Q: How does a nanobody grip a site where greasy side chains lie among charged ones? The target is a bacterial AsnC family transcriptional regulator.

Target sequence: MATAMVLVTADPGKDRKVAQELKKIKGIEGVCLVSGLYDVVATVRGGSAEDILGTVYDKIRALPGVRGSHTMFCLEV

Starting nanobody: QVQLQESGGGLVQAGGSLRLSCAVSGSVFFIVREDWYRQAPGKQRELVASLRSLGGTNYADSVKGRFTITRDNAKNTVYLQMNSLKPEDTAVYYCHADIVLSIINTDAYSYWGQGTQVTVSS

Computed backbone of the complex, before any changes:
């Protein structure tokens, strides 16, 4: 089981819609609109780092209005 | 360094079959997608088949039902099975992939093979 924080940038005016669509994707456990350099943060879980990257590239980045993303894999302490 | 190496091209009669291979070598963490493109003389390069990391496939209309893209994960090799070949399938076929090189930098980068010639005679 792997976990990542995925930071998402959205096209202007699309941040709320992107956040709503992110909630529908299997493996996403939390979605927040955020301030700063990014627009949305999602917690993503999968069976492996590769599963998480598959979700990022095939599902998250495929959403209308997603301009980019940055994946930070988590080590649990 | 990451390298993509195509093989399996050649001359074949119309109605025949060929299987192209694309082996990916080098330091690879995650392959985002793998594609076959082709370019016929005097034409622009076109997407023929695509395979995404989660297994989704996409094909150009001109090849649907005749071409199949598959992957052998153990060999880091993607295949293009081409059946019922027609003279209009004559082209240089290129392997392409978007690849993440390491867990430290999860950006994907684009890599191309050098191409393999497929010639379908009447």
């Amino acid at each position: 089981m792997a976990t990542a924080m995925v930071l998402v940038t959205a096209d202007p005016g699309k941040d709320r819609k992107v956040a709503q669509e992110l909630k529908k994707i299997k493996g996403i456990e939390g979605v927040c609109l955020v301030s700063g350099l990014y627009d949305v943060v999602a917690t993503v879980r999968g069976g492996s780092a590769e599963d998480i990257l598959g979700t990022v590239y095939d599902k998250i980045r495929a959403l209308p209005g997603v301009r980019g993303s940055h994946t930070m894999f988590c080590l649990e302490v | 360094q990451v390298q993509l190496q195509e093989s399996g091209g050649g001359l074949v009669q119309a109605g025949g079959s060929l299987r192209l291979s694309c082996a990916v070598s080098g330091s690879v963490f995650f392959i985002v997608r793998e594609d076959w493109y082709r370019q016929a003389p005097g034409k622009q390069r076109e997407l023929v088949a695509s395979l995404r990391s989660l297994g989704g496939t996409n094909y150009a209309d001109s090849v649907k039902g005749r071409f199949t893209i598959t992957r052998d994960n153990a060999k880091n090799t993607v295949y293009l099975q081409m059946n019922s070949l027609k003279p209009e399938d004559t082209a240089v076929y290129y392997c392409h992939a978007d690849i993440v090189l390491s867990i430290i930098n999860t950006d994907a980068y684009s890599y191309w093979g050098q191409g393999t010639q497929v010639t379908v005679s009447s």

A: It has to cover the oily surface while leaving the charges with partners or water. All structures and binding outcomes here are computed, not measured. Numbering runs sequentially along each chain, with no antibody scheme. Mutated residues belong to the nanobody, and the residues they touch belong to the target.

Q: Take phenylalanine in place of Leu54, lysine in place of Ile103 and isoleucine in place of Thr106. Leu54 touches the target's Gly54, Asp58 and Lys59, Ile103 touches Phe73, and Thr106 touches Leu53, Tyr57, Thr71 and Phe73. Does this design hold on more tightly?

A: Seemingly not; its predicted grip loosens, and no reliable pose emerges. A charged lysine may suit the Phe73 ring poorly, though any of the mutations could be responsible.

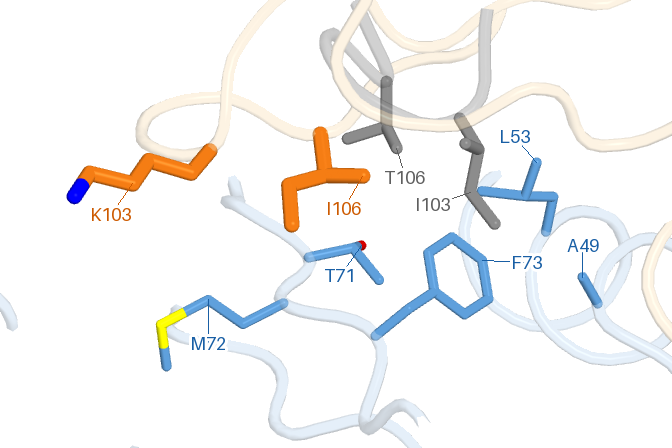
Isoleucine in place of Thr106 and lysine in place of Ile103 near target Leu53, Thr71 and Phe73, with old side chains gray, new ones orange and target residues blue. Throughout, dashed lines are the polar contacts of just the one model drawn; the text follows the consensus of the predictions, so the two can differ.

Q: From the start again, tyrosines go in place of Phe29 and Leu54, and arginine in place of Ala108. Phe29 rests on target Leu53, Leu54 by Asp58, and Ala108 on Tyr57. True or false: this would outperform the starting design.

A: False, it is predicted to underperform. Its placement is uncertain, but Arg108 might be repelled by the target's nearby Arg61.

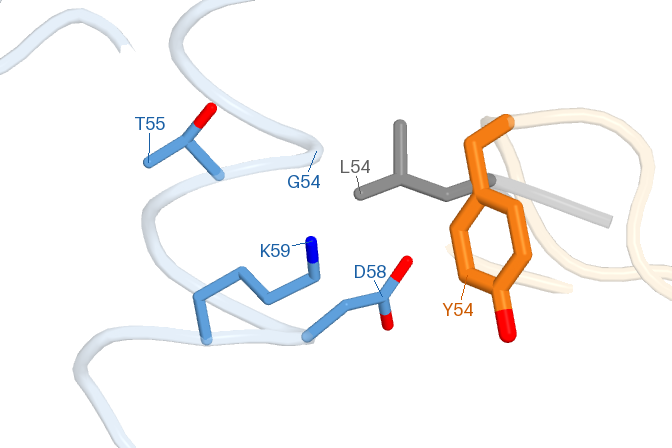
Tyrosine in place of Leu54, by target Gly54, Asp58 and Lys59.

Q: Do leucine in place of Phe29, threonine in place of Asp98 and glutamate in place of Ala108 improve binding? Phe29 meets target Leu53, Asp98 has no stable contact, and Ala108 meets Tyr57.

A: Yes, predicted binding rises sharply, making this the best design so far. Leu29 touches Glu50 as well as Leu53, while Thr98 still has no stable contact. Glu108 hydrogen-bonds to Tyr57 and forms a salt bridge with Arg61. That charge pairing plausibly helps, though the mutations share the credit.

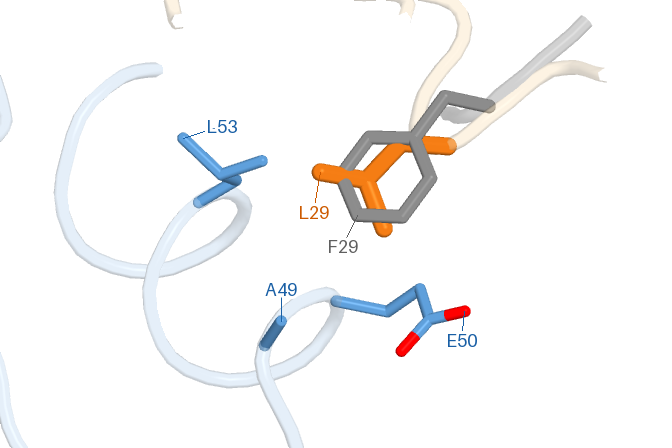
Leucine in place of Phe29, by target Ala49, Glu50 and Leu53.

Q: Glu108 now engages target Tyr57 and Arg61, while Glu34 has no steady partner. Can glutamine in place of Glu34 and proline in place of Glu108 out-bind the best design so far?

A: No, the prediction falls short. Gln34 finds no partner either. Pro108 leans on Tyr57 but gives up the hydrogen bond and salt bridge, a likely cost.

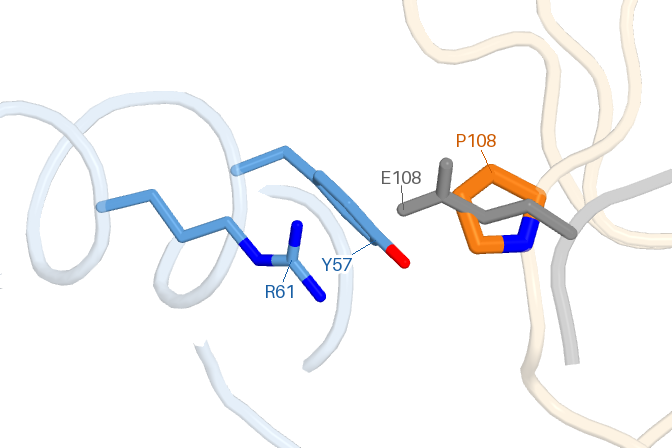
Proline in place of Glu108, by target Tyr57 and Arg61.

Q: Evaluate alanine in place of Val32, serine in place of Leu54 and tyrosine in place of Glu108. Val32 touches target Tyr57, Leu54 touches Asp58, and Glu108 holds Tyr57 and Arg61.

A: It probably outperforms the best design so far, and these mutations carry forward. Ala32 still touches Tyr57, and Ser54 grazes Asp58. Tyr108 lies against Val56, Tyr57 and Arg61 and hydrogen-bonds to the backbone of Leu53. The nanobody's Arg33 and Thr98 also reach Tyr57. Broad ring contact may more than repay the lost salt bridge.

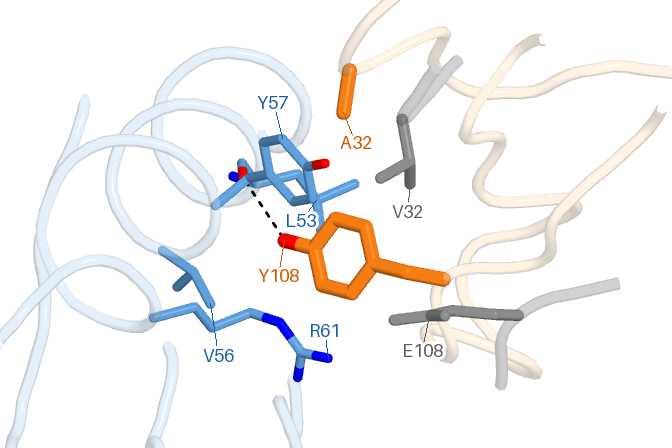
Tyrosine in place of Glu108 and alanine in place of Val32, by target Leu53, Val56, Tyr57 and Arg61.

Q: Leu29 and Val100 both now rest on target Leu53. Do asparagine in place of Leu29 and isoleucine in place of Val100 make a better or a worse binder?

A: A much worse one, by prediction, with no dependable pose. Polar asparagine may cover Leu53 poorly, or the larger isoleucine may crowd it.

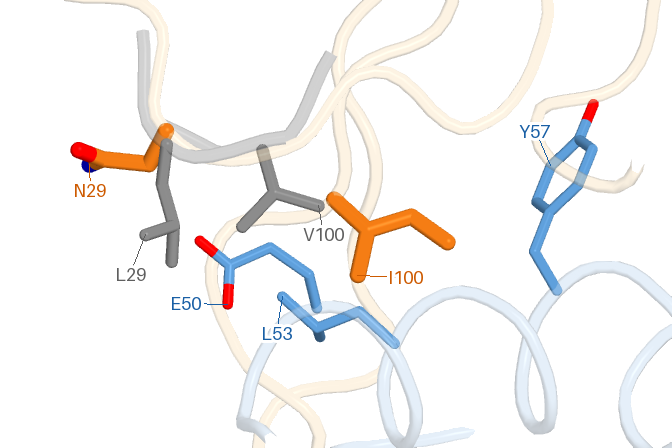
Asparagine in place of Leu29 and isoleucine in place of Val100, laid onto the earlier pose by target Glu50, Leu53 and Tyr57.

Q: Consider leucine in place of Phe30, aspartate in place of Thr98 and alanine in place of Tyr108. Phe30 covers target Glu50, Leu53 and Gly54, Thr98 touches Tyr57, and Tyr108 stretches from Leu53 to Arg61. Is the hold tighter?

A: Seemingly not; the predicted grip loosens greatly, and the pose is unresolved. Removing both rings probably strips much of the cover from the target's helix.

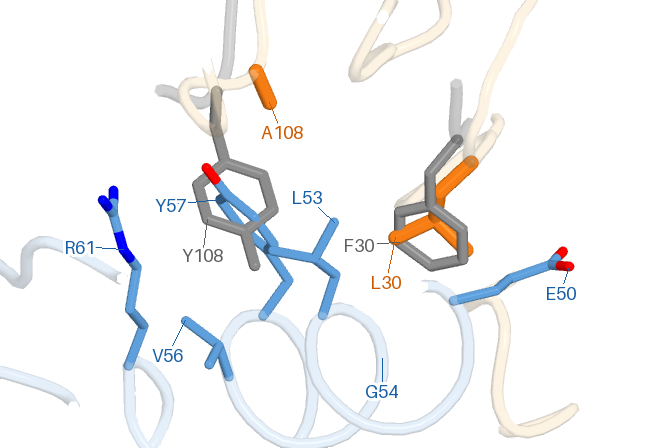
Leucine in place of Phe30 and alanine in place of Tyr108, by target Leu53, Gly54, Tyr57 and Arg61.

Q: Thr98 touches target Tyr57, while Gly56 and Ser110 make no lasting contact. True or false: serine in place of Gly56, leucine in place of Thr98 and aspartate in place of Ser110 would beat the best design so far.

A: False, it is expected to underperform. Leu98 still meets Tyr57, the other new residues stay out of contact, and the nanobody's Arg33 gains a hydrogen bond to Tyr57. The contacts don't explain the decline.

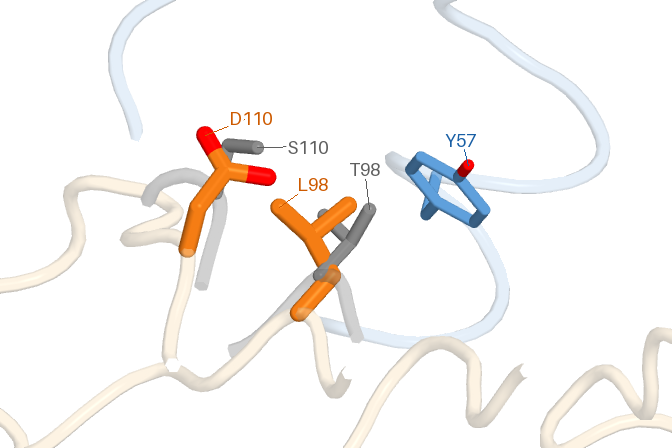
Leucine in place of Thr98 and aspartate in place of Ser110, with target Tyr57.

Q: Do tyrosines in place of Phe30 and Val100, with isoleucine in place of Arg33, improve binding? Phe30 and Val100 share target Leu53, and Arg33 leans on Tyr57.

A: No, predicted binding is far worse, with no convincing pose. The added bulk may not fit around Leu53.

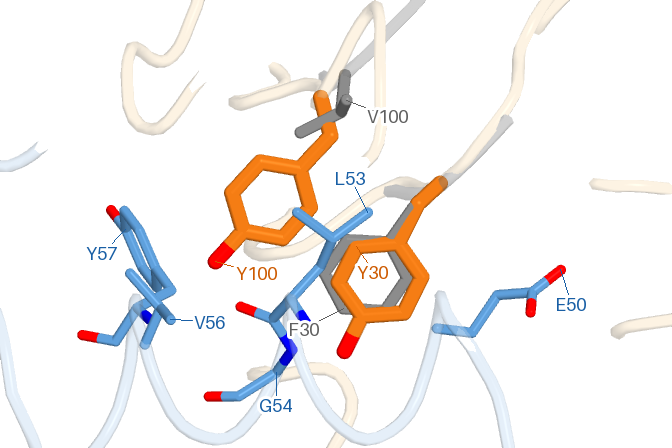
Tyrosines in place of Phe30 and Val100, laid onto the earlier pose by target Glu50, Leu53 and Tyr57.

Q: Arg33 leans on target Tyr57, and Ile104 has no steady contact. Can glutamine in place of Arg33 and tyrosine in place of Ile104 out-bind the best design so far?

A: Yes, in the prediction it can, and it becomes the best design so far. Gln33 both rests on Tyr57 and hydrogen-bonds to it, while Tyr104 just brushes Leu75. A neutral amide may suit Tyr57 better, but neither mutation is tried alone.

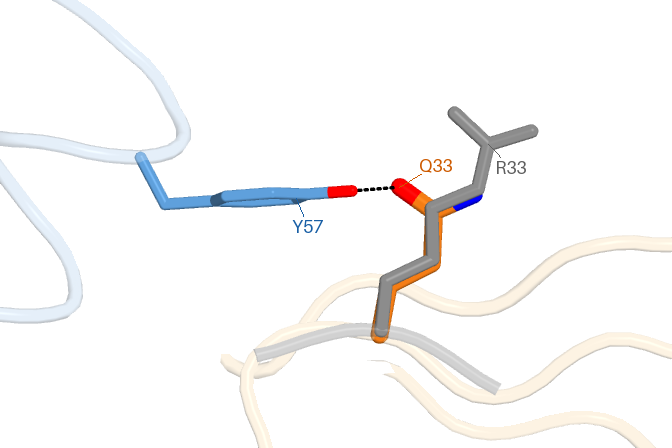
Glutamine in place of Arg33, by target Tyr57.

Q: Evaluate proline in place of Ile103 and asparagine in place of Thr106. Both old residues touch target Phe73, and Thr106 also touches Thr71 and hydrogen-bonds to its backbone.

A: It probably underperforms the best design so far. Asn106 preserves the threonine's contacts, but Pro103 hardly reaches Phe73. Thinner cover of that ring, or a stiffened CDR3 loop, could explain the loss.

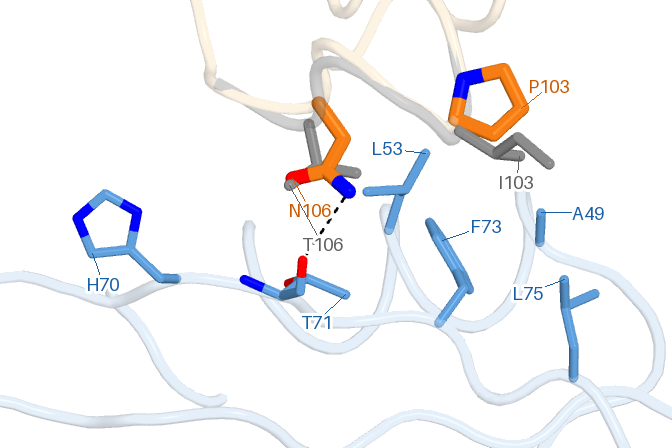
Asparagine in place of Thr106 and proline in place of Ile103, by target Thr71 and Phe73.

Q: Phe30 covers target Glu50, Leu53 and Gly54, and the nanobody's Ser53 skims Gly54 and Asp58. Is the binder better or worse with asparagine in place of Phe30 and leucine in place of Ser53?

A: Far worse, as modelled, and no pose is trustworthy. Glycine leaves a flat patch on the helix that a ring presumably covers better than a small amide. Leucine may also sit poorly beside the charged Asp58.

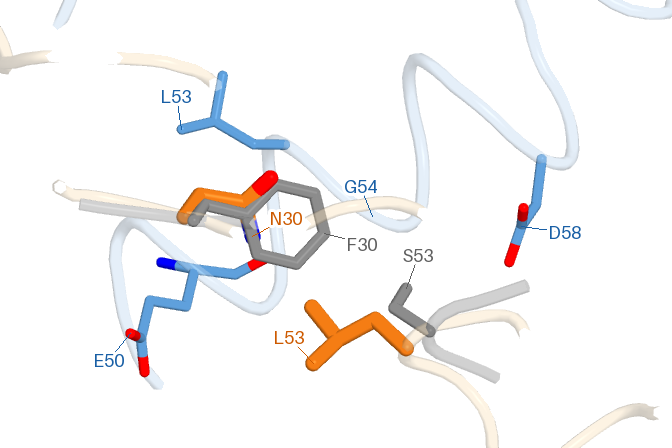
Asparagine in place of Phe30 and leucine in place of Ser53, by target Leu53, Gly54 and Asp58.

Q: Val100 touches target Leu53, and Ile103 touches Phe73. Do asparagine in place of Val100 and tyrosine in place of Ile103 tighten the hold?

A: Seemingly not; the computed grip is far looser, with no clear pose. Both mutations bring polar groups to oily contacts, which may be the trouble.

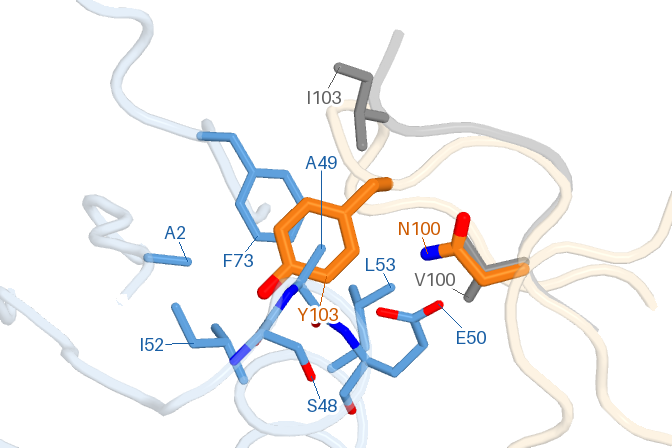
Tyrosine in place of Ile103 and asparagine in place of Val100, laid onto the earlier pose by target Leu53 and Phe73.

Q: Gln33 hydrogen-bonds to target Tyr57, and Tyr108 contacts Leu53, Val56, Tyr57 and Arg61. True or false: arginine in place of Gln33 and alanine in place of Tyr108 would outperform the best design so far.

A: False, it is predicted to underperform badly. Arg33 has no steady contact, and Ala108 only grazes Tyr57. Since design 5 does well with Arg33, the missing ring looks like the larger cost.

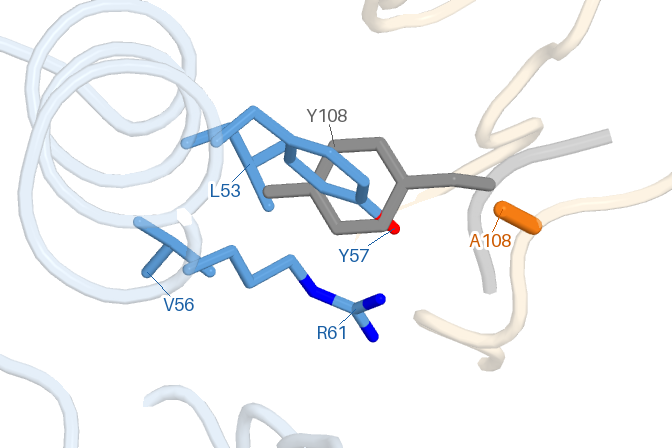
Alanine in place of Tyr108, by target Leu53, Val56, Tyr57 and Arg61.

Q: Does binding improve with tryptophan in place of Ala32 and asparagines in place of Thr106 and Tyr108? Ala32 and Tyr108 both touch target Tyr57, while Thr106 holds Thr71 and Phe73.

A: No, predicted binding falls steeply, and the pose is uncertain. Asn106 keeps its contacts in design 11, so crowding by tryptophan or loss of the Tyr108 ring seems a likelier cause.

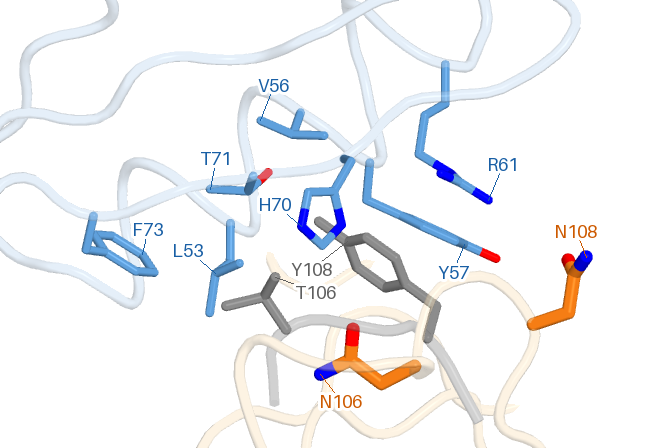
Asparagines in place of Thr106 and Tyr108, laid onto the earlier pose by target Tyr57, Arg61, Thr71 and Phe73.

Q: Thr98 and Tyr108 touch target Tyr57, and Asp107 brushes His70. Can serine in place of Thr98, tryptophan in place of Asp107 and valine in place of Tyr108 out-bind the best design so far?

A: No, it falls far short in the prediction. Trp107 settles against His70, but Ser98 loses contact and Val108 reaches only Tyr57. The gain at His70 apparently cannot make up for uncovering the helix.

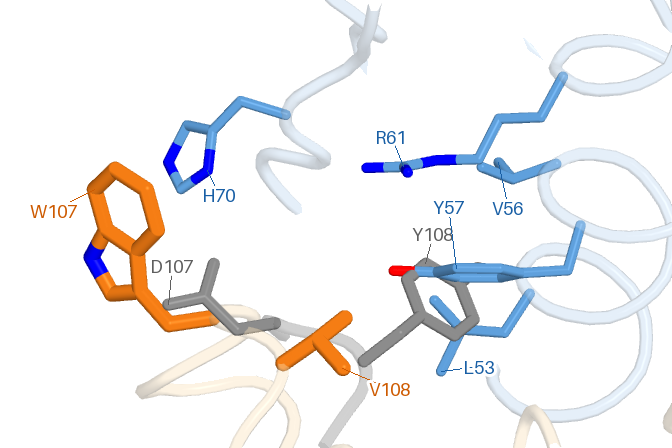
Valine in place of Tyr108 and tryptophan in place of Asp107, by target Val56, Tyr57, Arg61 and His70.

Q: Evaluate histidine in place of Phe30, threonine in place of Gln33 and serine in place of Arg52. Phe30 covers target Glu50, Leu53 and Gly54, Gln33 hydrogen-bonds to Tyr57, and Arg52 forms a salt bridge with Asp58.

A: It probably underperforms the best design so far by a wide margin. His30 misses Gly54, Thr33 touches Tyr57 without a hydrogen bond, and Ser52 scarcely reaches Asp58. Each loss could contribute.

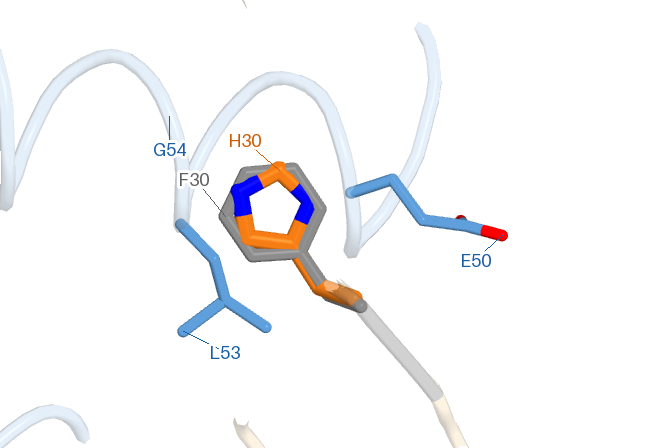
Histidine in place of Phe30, by target Glu50, Leu53 and Gly54.

Q: Ser54 hydrogen-bonds to target Asp58, and Tyr108 to the backbone of Leu53 while covering Val56, Tyr57 and Arg61. Do alanine in place of Ser54 and tryptophan in place of Tyr108 make a better or a worse binder?

A: Neither; predicted binding stays comparable, so the best design so far stands. Ala54 merely brushes Asp58, and Trp108 covers the same residues as the tyrosine. Both hydrogen bonds disappear, suggesting that ring coverage matters more.

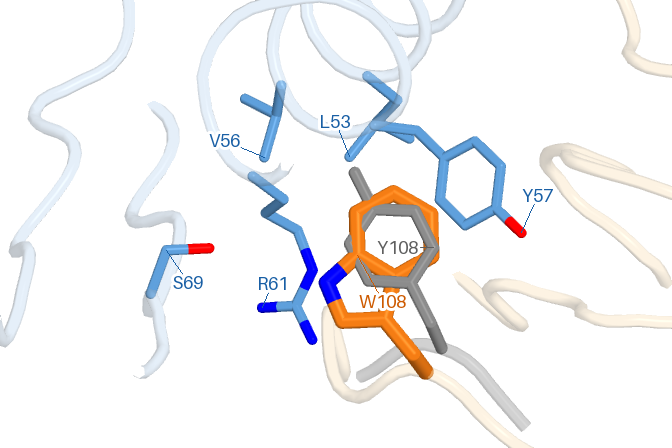
Tryptophan in place of Tyr108, by target Leu53, Val56, Tyr57 and Arg61.

Q: Which design is best overall?

A: Design 10, predicted to bind far better than the start, with a confidently modelled interface. It carries Leu29, Ala32, Gln33, Ser54, Thr98, Tyr104 and Tyr108 as its mutations.

Final sequence: QVQLQESGGGLVQAGGSLRLSCAVSGSVLFIAQEDWYRQAPGKQRELVASLRSSGGTNYADSVKGRFTITRDNAKNTVYLQMNSLKPEDTAVYYCHATIVLSIYNTDYYSYWGQGTQVTVSS

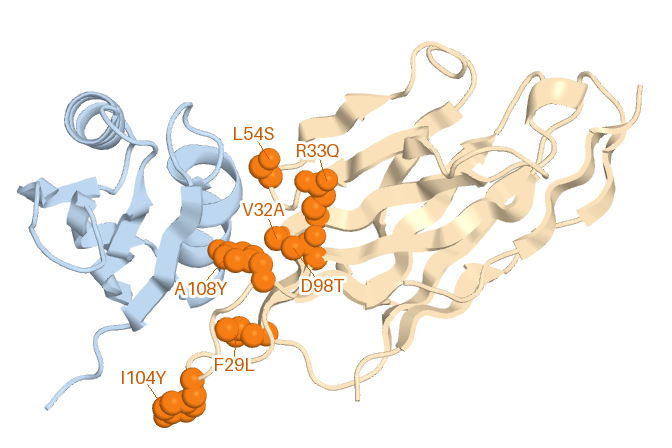
The final complex, with the target pale blue, the nanobody pale orange and side chains that differ from the start as orange spheres.

Q: What does this target want from a binder?

A: The predictions favor close cover of the helix bearing its Leu53 and Tyr57. That means a large aromatic, tyrosine or tryptophan, at nanobody position 108, reaching Val56 and Arg61, and phenylalanine at 30 over Gly54. Leu29 and Val100 supply compact oily contacts to Leu53, while small Ala32 and Thr98 join the hydrogen-bonding Gln33 around Tyr57. On either side, Arg52 pairs with the target's Asp58, Ile103 covers Phe73, and Thr106 bonds to the backbone of Thr71.

They disfavor small side chains at 108, replacing Phe30, polar groups at 29, 100 or 103, and extra bulk at 32 or 100. Because every design combines mutations, each single-position preference remains an inference.